The site on the Paraburkholderia plasmid stabilization protein posed a problem of fit across mixed surfaces. Helices, strands and loops all contributed to it, placing aliphatic and aromatic side chains beside polar groups. A binder had to displace water from the former without leaving the latter short of hydrogen-bonding partners. The binder examined here was a nanobody of 115 residues.

Target sequence: MTHRVVILESAEDDIREIRRYVVSQFGQNTWSQTWSTLKQTIRRLADFPDSGGRVDELRELNMIQFRQVISGANRVVYQVADDMVYVHVVCDSRMDLTALLHRRLLRSI

Starting nanobody: QLQLVESGGGLVQAGGSMRLSCAASRNVGLDIMGWHRQAPGKQRELVAKIFQGLTLYADSVKGRFTISRDNTKNTVYLQMNSLKVEDTAVYYCAALLLVTGKSYWGQGTQVTVSS

This is the structural model for those sequences.
């Protein structure tokens, strides 16, 4: 029943970006609390991989296997495949996710 | 660790169509896949990329080329329609593995478009 959770390189980059923003605007203590909450949210996906909601804006892109969970002001966008949970995106929940994914694709190989 | 093998290239008349295939040695459904090309004397350039249902095309091929994938066969396709002489190049399949951040390239397949 327990899944293995993998934070993809793209999501690790997202987390670093959030850290830079939060530390800059609110300080290290706020980041520590933010990170603690994010870690707990992500770890819970190992036991509750289907707990996330659907991502409506990705359904139009035929990306129907993605789910999301909320962690404070952020969302964690992930995909379940077999016994694995792959964390693809961590971003502010108000961010335009489609635009983010297009920029990511543009900057890849 | 990941091998990519292109096929489907060859000689075709301008205005014609051709479909390239890229067979991956294992599942690449989580990864960014793409096609690049290199014409003689030019730098290699992007043709198309695909991530899940999201696609991106170079301006020079929009409307003429379509990238797609079949995850049950670990294969990525490039459908090329309305081919032009300037599409003549070696076409390379590429993968960026999102778990590791490493990229892999095929050996290339020659496409030659004659007038």
């Amino acid at each position: 029943m327990t899944h293995r959770v993998v934070i993809l390189e793209s999501a690790e980059d997202d987390i670093r970006e959030i850290r830079r923003y939060v530390v800059s605007q609110f300080g290290q203590n706020t980041w520590s609390q933010t990170w603690s909450t994010l870690k707990q949210t992500i770890r819970r996906l190992a036991d509750f991989p289907d707990s996330g909601g659907r991502v409506d804006e990705l359904r139009e892109l035929n990306m129907i296997q993605f789910r999301q969970v909320i962690s404070g002001a952020n969302r964690v966008v992930y995909q379940v495949a077999d016994d694995m949970v792959y964390v693809h995106v961590v971003c502010d929940s108000r961010m335009d996710l489609t635009a983010l994914l297009h920029r990511r694709l543009l900057r890849s190989i | 660790q990941l091998q990519l093998v292109e096929s489907g290239g060859g000689l075709v008349q301008a205005g014609g169509s051709m479909r390239l295939s890229c067979a991956a040695s294992r599942n690449v459904g989580l990864d960014i896949m793409g096609w690049h090309r290199q014409a003689p004397g030019k730098q290699r350039e992007l043709v198309a990329k695909i991530f899940q249902g999201l696609t991106l095309y170079a301006d020079s091929v929009k409307g003429r080329f379509t990238i797609s994938r079949d995850n049950t066969k670990n294969t990525v396709y490039l459908q090329m329609n309305s081919l032009k002489v300037e599409d003549t190049a070696v076409y390379y399949c590429a993968a960026l593995l999102l778990v590791t951040g490493k990229s892999y390239w095929g050996q290339g397949t020659q496409v030659t478009v004659s007038s």

All structures and outcomes described here were computed, and none was measured. Residues were numbered sequentially along each chain, not by an antibody scheme. In each round, substitutions were made in the template, meaning the best nanobody so far, and the variant was compared with it.

## Round 1: Position 32

The predicted affinity conferred by Ile32 to Leu fell far below that of the template. In CDR1, Ile32 had rested against target Leu105 and Ser108, whereas the variant could not be placed with confidence. As the two side chains are isomers, the position of the branch probably mattered. Ile32 was kept.

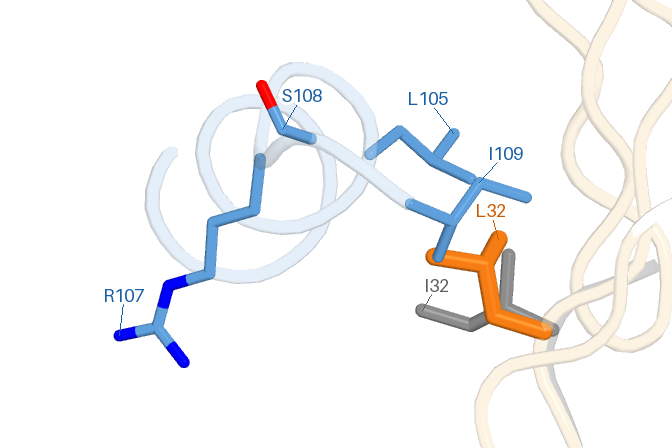
Ile32 to Leu beside target Leu105 and Ser108, with the old side chain in gray, the new one in orange and target residues in blue. Throughout, dashed lines are the polar contacts of just the one model drawn; a bond that most other predictions lack is treated as absent in the text.

## Round 2: Positions 54, 98, 99 and 103

With Leu54 to Tyr, Leu98 to Val, Val99 to Trp and Ser103 to Tyr, modelled engagement faded sharply. Leu54 in CDR2 had met target Leu101, His102 and Leu105. In CDR3, Leu98 and Val99 had shared target Leu8, Val99 also reaching Tyr86, while Ser103 had grazed target Ile109. No reliable complex emerged, and the set was discarded. The added aromatic bulk may have crowded the interface, but no single substitution could be blamed.

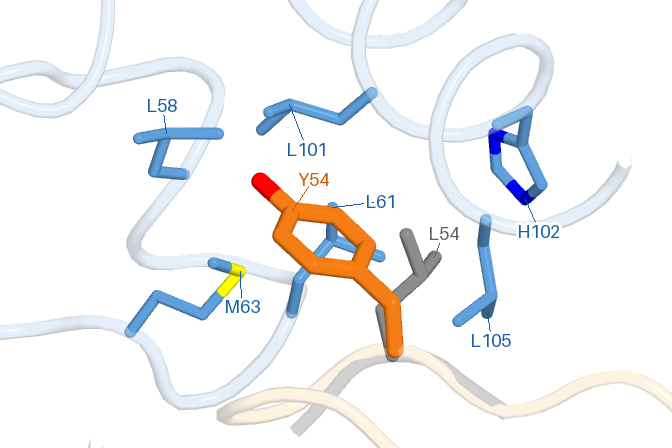
Leu54 to Tyr, laid onto the earlier pose, near target Leu101, His102 and Leu105.

## Round 3: Position 51

Set against the template, the Phe51 to Met variant was far inferior in predicted binding. The CDR2 ring had lain against target Met63, Phe66 and His88, and with methionine the binding mode became uncertain. A flexible chain presumably could not replace a broad, rigid face, and the template stood.

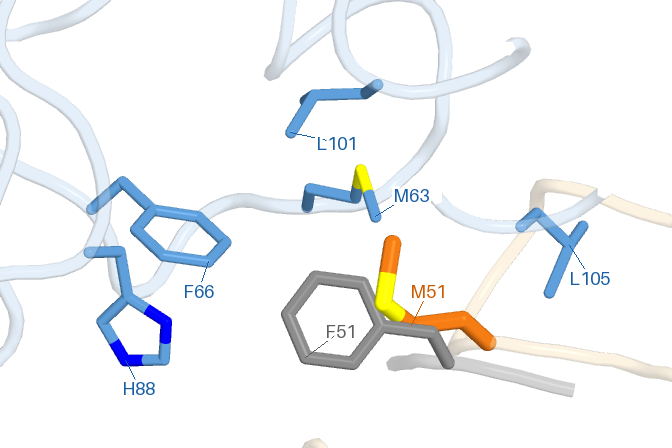
Phe51 to Met among target Met63, Phe66 and His88.

## Round 4: Position 30

Taken alone, Leu30 to Phe was expected to bind much less tightly than the template. Leu30 in CDR1 had leaned on Tyr86, in a target strand, and the variant had no dependable placement. The larger ring may have been hard to accommodate in this background, and it was not adopted.

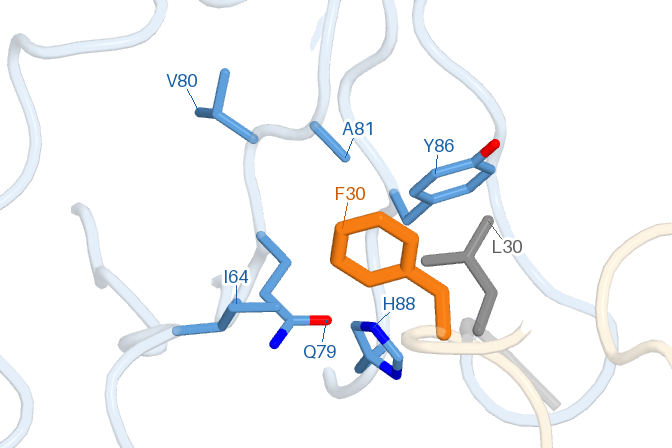
Leu30 to Phe near target Gln79, Ala81 and Tyr86.

## Round 5: Position 96

The computed verdict on Leu96 to Phe was an approximately equivalent binder. Both side chains at this CDR3 position contacted target Ile109, suggesting that either supplied enough nonpolar surface and that the ring added little. The template retained leucine.

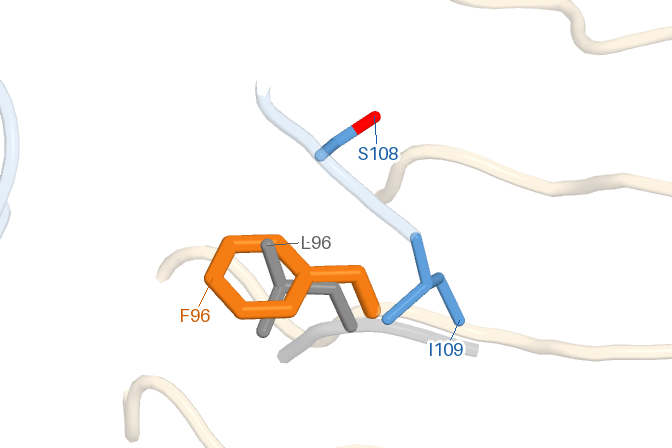
Leu96 to Phe beside target Ser108 and Ile109.

## Round 6: Position 52

Put simply, the Gln52 to Phe variant was predicted to bind worse. Phenylalanine preserved this CDR2 position's contacts with target Met63 and Phe66, and binder Gly53 gained a main-chain hydrogen bond to the backbone of target Leu61. These contacts did not explain the decline. Glutamine stayed.

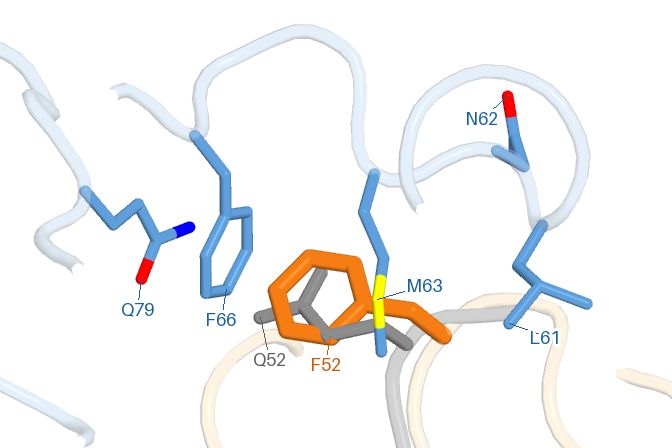
Gln52 to Phe near target Leu61, Met63 and Phe66.

## Round 7: Positions 30, 52, 56 and 98

The modelled affinity conferred by Leu30 to Phe, Gln52 to Phe, Leu56 to Ile and Leu98 to Glu trailed the template's by a wide margin. Without a credible complex, the earlier contacts, including those of Leu56 with target Leu105 and Leu106, could not be followed. Both phenylalanines had been unfavorable singly, and a carboxylate near target Leu8 may have added a desolvation cost. The combination was dropped.

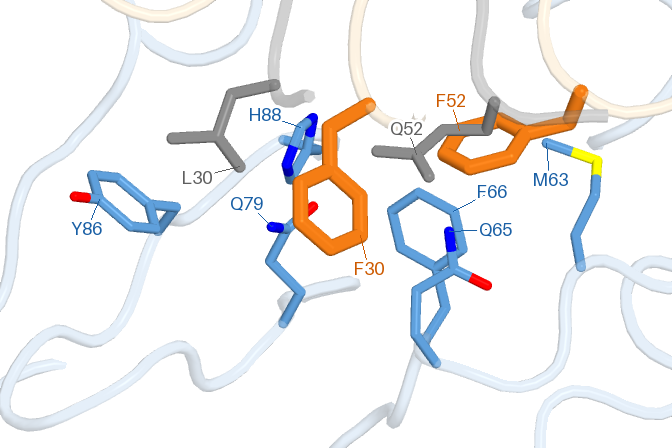
Gln52 to Phe and Leu30 to Phe with target Met63, Phe66 and Tyr86.

## Round 8: Position 98

With Leu98 to Tyr, predicted engagement weakened greatly. Leucine had made an aliphatic contact with target Leu8, while the tyrosine variant found no well-defined orientation. A longer, flatter side chain with a polar tip probably suited this spot poorly, and Leu98 remained.

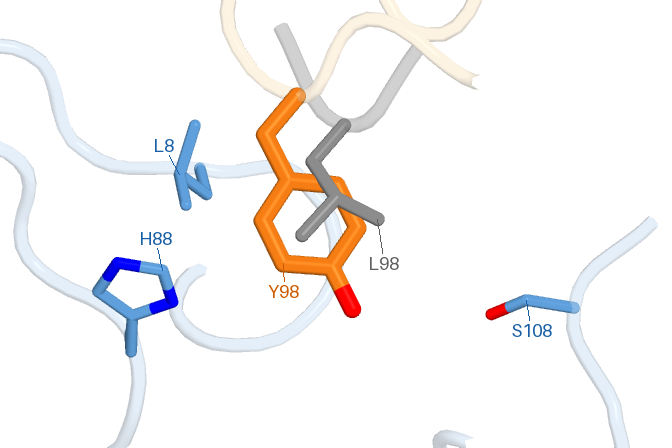
Leu98 to Tyr near target Leu8, His88 and Ser108.

## Round 9: Position 30

Compared with the template, the Leu30 to Gln variant showed inferior computed binding. Its placement was too uncertain to show what became of the contact with target Tyr86. An amide plausibly covered that ring less well than a hydrocarbon did. The template was unchanged.

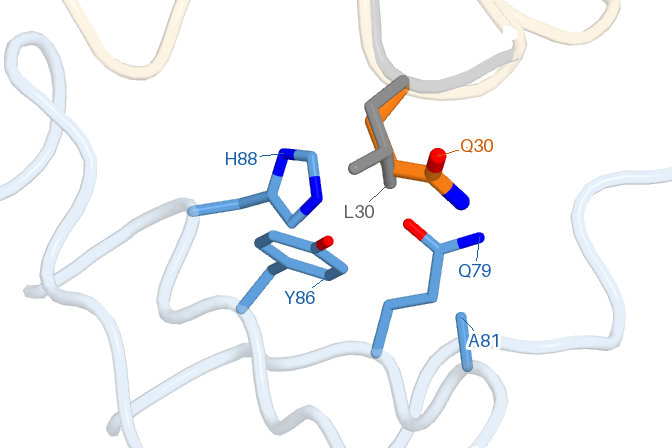
Leu30 to Gln beside target Gln79 and Tyr86.

## Round 10: Position 49

On its own, Lys49 to Ile was expected to loosen binding severely. This CDR2 lysine had hydrogen-bonded to the backbone of target Leu105, Leu106 and Ser108, bonded further to Ser108, and lain against Leu105 and Ile109. An isoleucine side chain cannot donate hydrogen bonds, which probably explained the absence of a convincing complex. Lysine was retained.

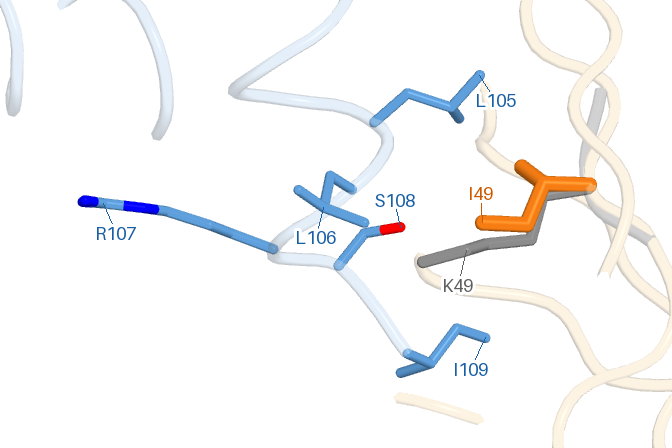
Lys49 to Ile, laid onto the earlier pose, with target Leu105, Leu106, Ser108 and Ile109.

## Round 11: Positions 54, 56, 96 and 103

For Leu54 to Ile, Leu56 to Tyr, Leu96 to Tyr and Ser103 to Lys, the predicted verdict was a heavily impaired binder. The original residues had faced the target's C-terminal stretch, from Leu101 to Ile109. The variant could not be positioned reliably and was set aside. Reshaping so much of one face may have spoiled its fit, although the individual effects were not separable.

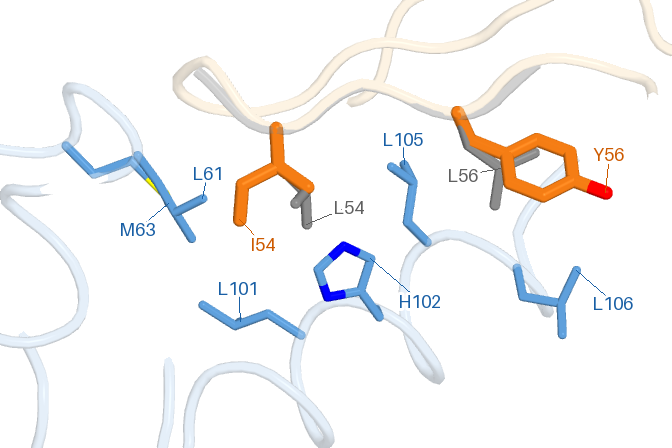
Leu54 to Ile and Leu56 to Tyr, laid onto the earlier pose, near target Leu101, His102, Leu105 and Leu106.

## Round 12: Positions 30, 51, 56 and 99

Together, Leu30 to Phe, Phe51 to Trp, Leu56 to Ile and Val99 to Lys gave a variant predicted to bind better, and it became the template. Phe30 added target Gln79 and Ala81 to the Tyr86 contact. Trp51 kept target Met63 and Phe66 and exchanged His88 for Leu101. Ile56 reached target His102 as well as Leu105 and Leu106, while Lys99 held target Tyr86 but lost Leu8.

The larger indole may have helped by bridging a target loop and helix, but no substitution could be credited individually. The set included Phe30, which had been strongly unfavorable alone.

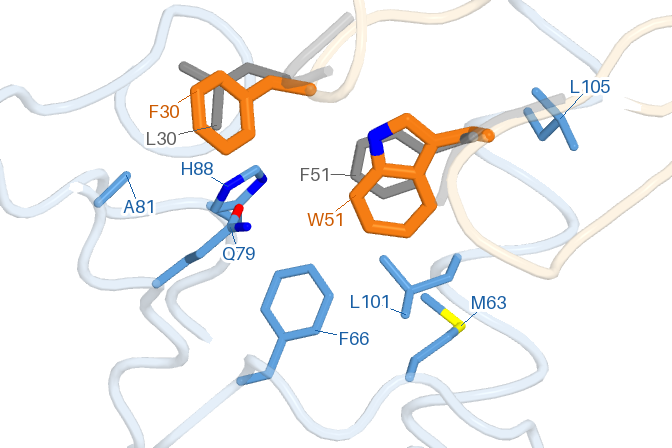
Phe51 to Trp and Leu30 to Phe with target Met63, Phe66, Gln79, Ala81 and Leu101.

## Round 13: Position 52

The computed affinity conferred by Gln52 to Leu trailed that of the new template. Leucine still touched target Met63 and Phe66, and binder Trp51 gained target Leu105, but the hydrogen bond that glutamine made to target Gln65 in this template was lost. Gln52 was kept. With phenylalanine also unfavorable, the position appeared to benefit from a polar tip.

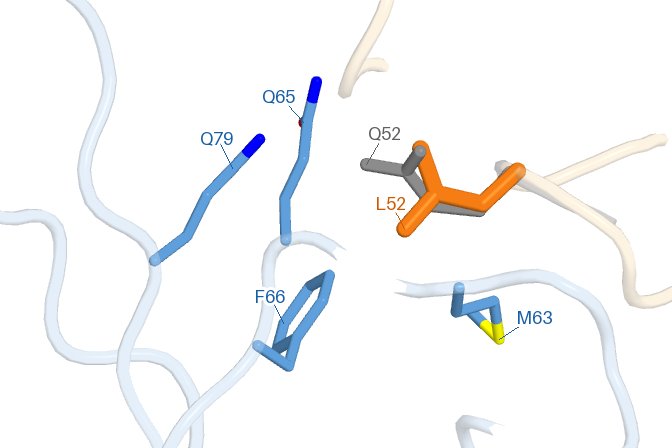
Gln52 to Leu beside target Met63, Gln65 and Phe66.

## Round 14: Position 54

With Leu54 to Ile, modelled engagement declined. Leucine in this template contacted target Leu101, whereas isoleucine also reached Met63, His102 and Leu105, and binder Trp51 again picked up target Leu105. The broader contacts did not account for the outcome, and leucine stayed.

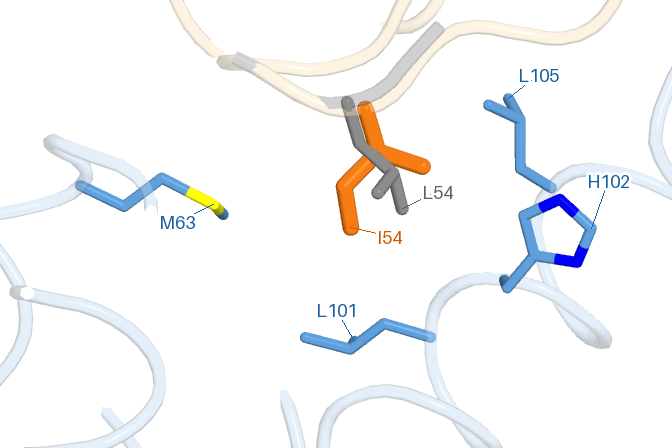
Leu54 to Ile among target Met63, Leu101, His102 and Leu105.

## Round 15: Position 51

Set beside the template, the Trp51 to Leu variant was far inferior in predicted binding. The indole had spanned target Met63, Phe66 and Leu101, and leucine yielded no trustworthy arrangement. Like the methionine result, this suggested a need for a large aromatic surface. Tryptophan was retained.

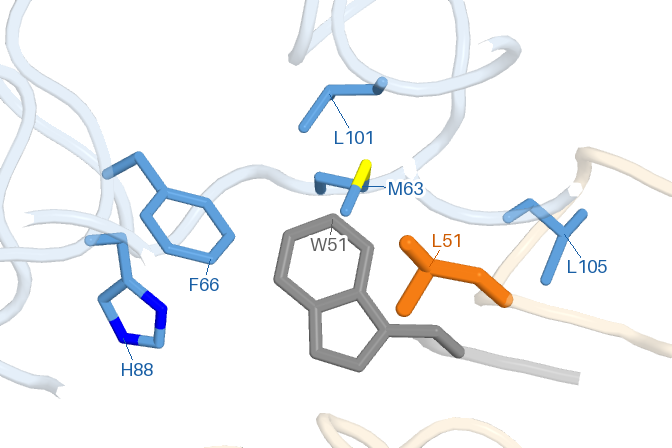
Trp51 to Leu near target Met63, Phe66 and Leu101.

## Round 16: Position 53

Taken alone, Gly53 to Met was expected to bind more tightly than the template, and it was carried forward. Glycine in CDR2 had only brushed target Met63, whereas methionine settled against it. The gain plausibly came from burying nonpolar surface where there had been no side chain.

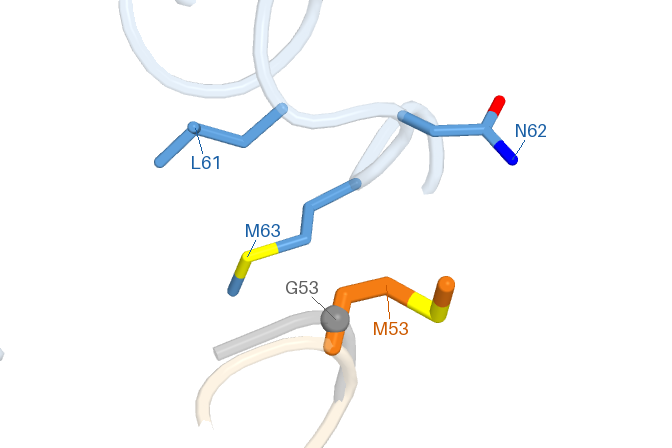
Gly53 to Met beside target Leu61, Asn62 and Met63.

## Round 17: Position 30

The computed verdict on Phe30 to Ser was an impaired binder. Phenylalanine had covered target Gln79 and Tyr86, while serine scarcely reached Gln79. It was probably too short and polar to shield the tyrosine ring, and the substitution was not kept.

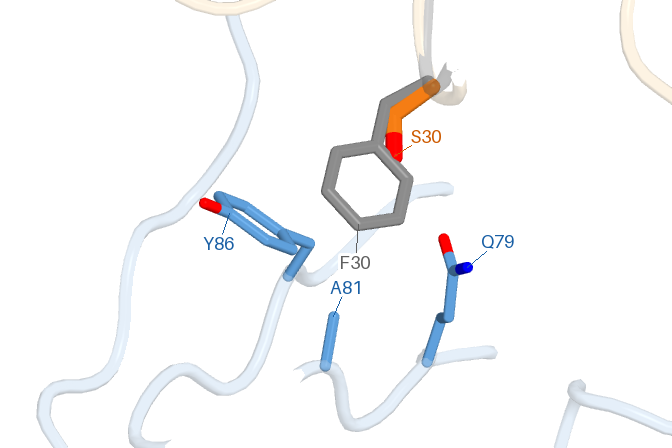
Phe30 to Ser near target Gln79, Ala81 and Tyr86.

## Round 18: Position 30

In short, the Phe30 to Leu variant was predicted to bind far better, and it became the template. Restoring the starting residue gave up target Gln79 and preserved Tyr86, so extent of contact did not explain the gain. In agreement with round 4, leucine seemed the better fit, implying that the set in round 12 had advanced despite Phe30.

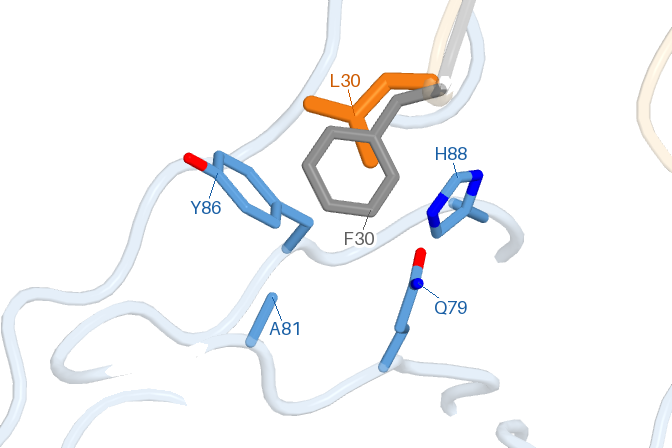
Phe30 to Leu with target Gln79, Tyr86 and His88.

## Round 19: Positions 50, 54, 98 and 103

The predicted affinity conferred by Ile50 to Lys, Leu54 to Glu, Leu98 to Lys and Ser103 to Thr fell far short of the template's. Leu54 had contacted target Leu101, and Leu98 had met target Leu8 while forming a backbone hydrogen bond with Glu9. Ile50 and Ser103 had only skimmed target Leu105 and Ile109, respectively. No secure placement was obtained, and the set was rejected. Charges beside nonpolar target residues were a likely cause, though none was tested alone.

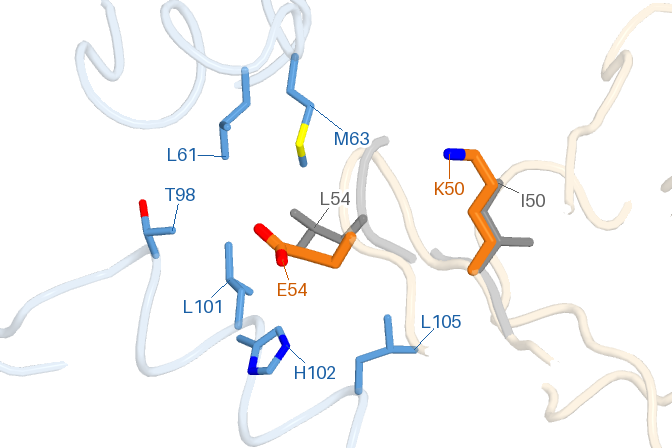
Leu54 to Glu and Ile50 to Lys, laid onto the earlier pose, near target Leu101, His102 and Leu105.

## The resulting design and the preferences of the site

The best design was the template from round 18, whose predicted binding was far better than that of the start. It carried Phe51 to Trp, Gly53 to Met, Leu56 to Ile and Val99 to Lys, and its interface was modelled with confidence.

Final nanobody: QLQLVESGGGLVQAGGSMRLSCAASRNVGLDIMGWHRQAPGKQRELVAKIWQMLTIYADSVKGRFTISRDNTKNTVYLQMNSLKVEDTAVYYCAALLLKTGKSYWGQGTQVTVSS

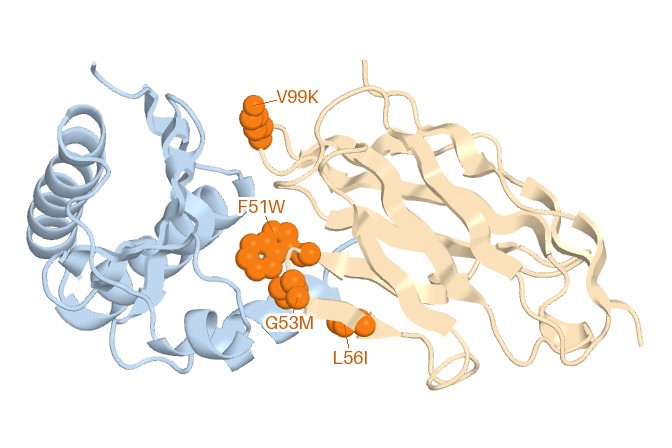
The whole final complex, with the target in pale blue, the binder in pale orange and the side chains that differ from the start as orange spheres.

The predictions favored a largely nonpolar interface centered on CDR2. Position 51 needed an aromatic ring against target Met63 and Phe66, and methionine at 53 extended the coverage of Met63. Binder Leu54 and Ile56 lined the target helix between Leu101 and Leu106. Polar groups were favored where they had partners: Lys49 at the backbone of the target's C-terminal residues, and Gln52 at target Gln65.

Around this center, the predictions favored medium-sized aliphatic side chains, with Leu30 on target Tyr86, Ile32 on target Leu105 and Ser108, and Leu98 on target Leu8. Position 96 accepted leucine or phenylalanine against target Ile109, which binder Ala94 and Trp105 also contacted. The advantage of Trp51, Ile56 and Lys99 over the starting residues was supported only as a group.

The changes to avoid were removal of the amine at 49 or the ring at 51, hydrophobic replacement of Gln52, aromatic bulk at 30 or 98, polar residues at 30 and, less certainly, charges at 54 or 98. Even exchanging leucine and isoleucine at 32 or 54 lowered predicted binding, so the site appeared to reward side-chain shape more than hydrophobicity or breadth of contact alone.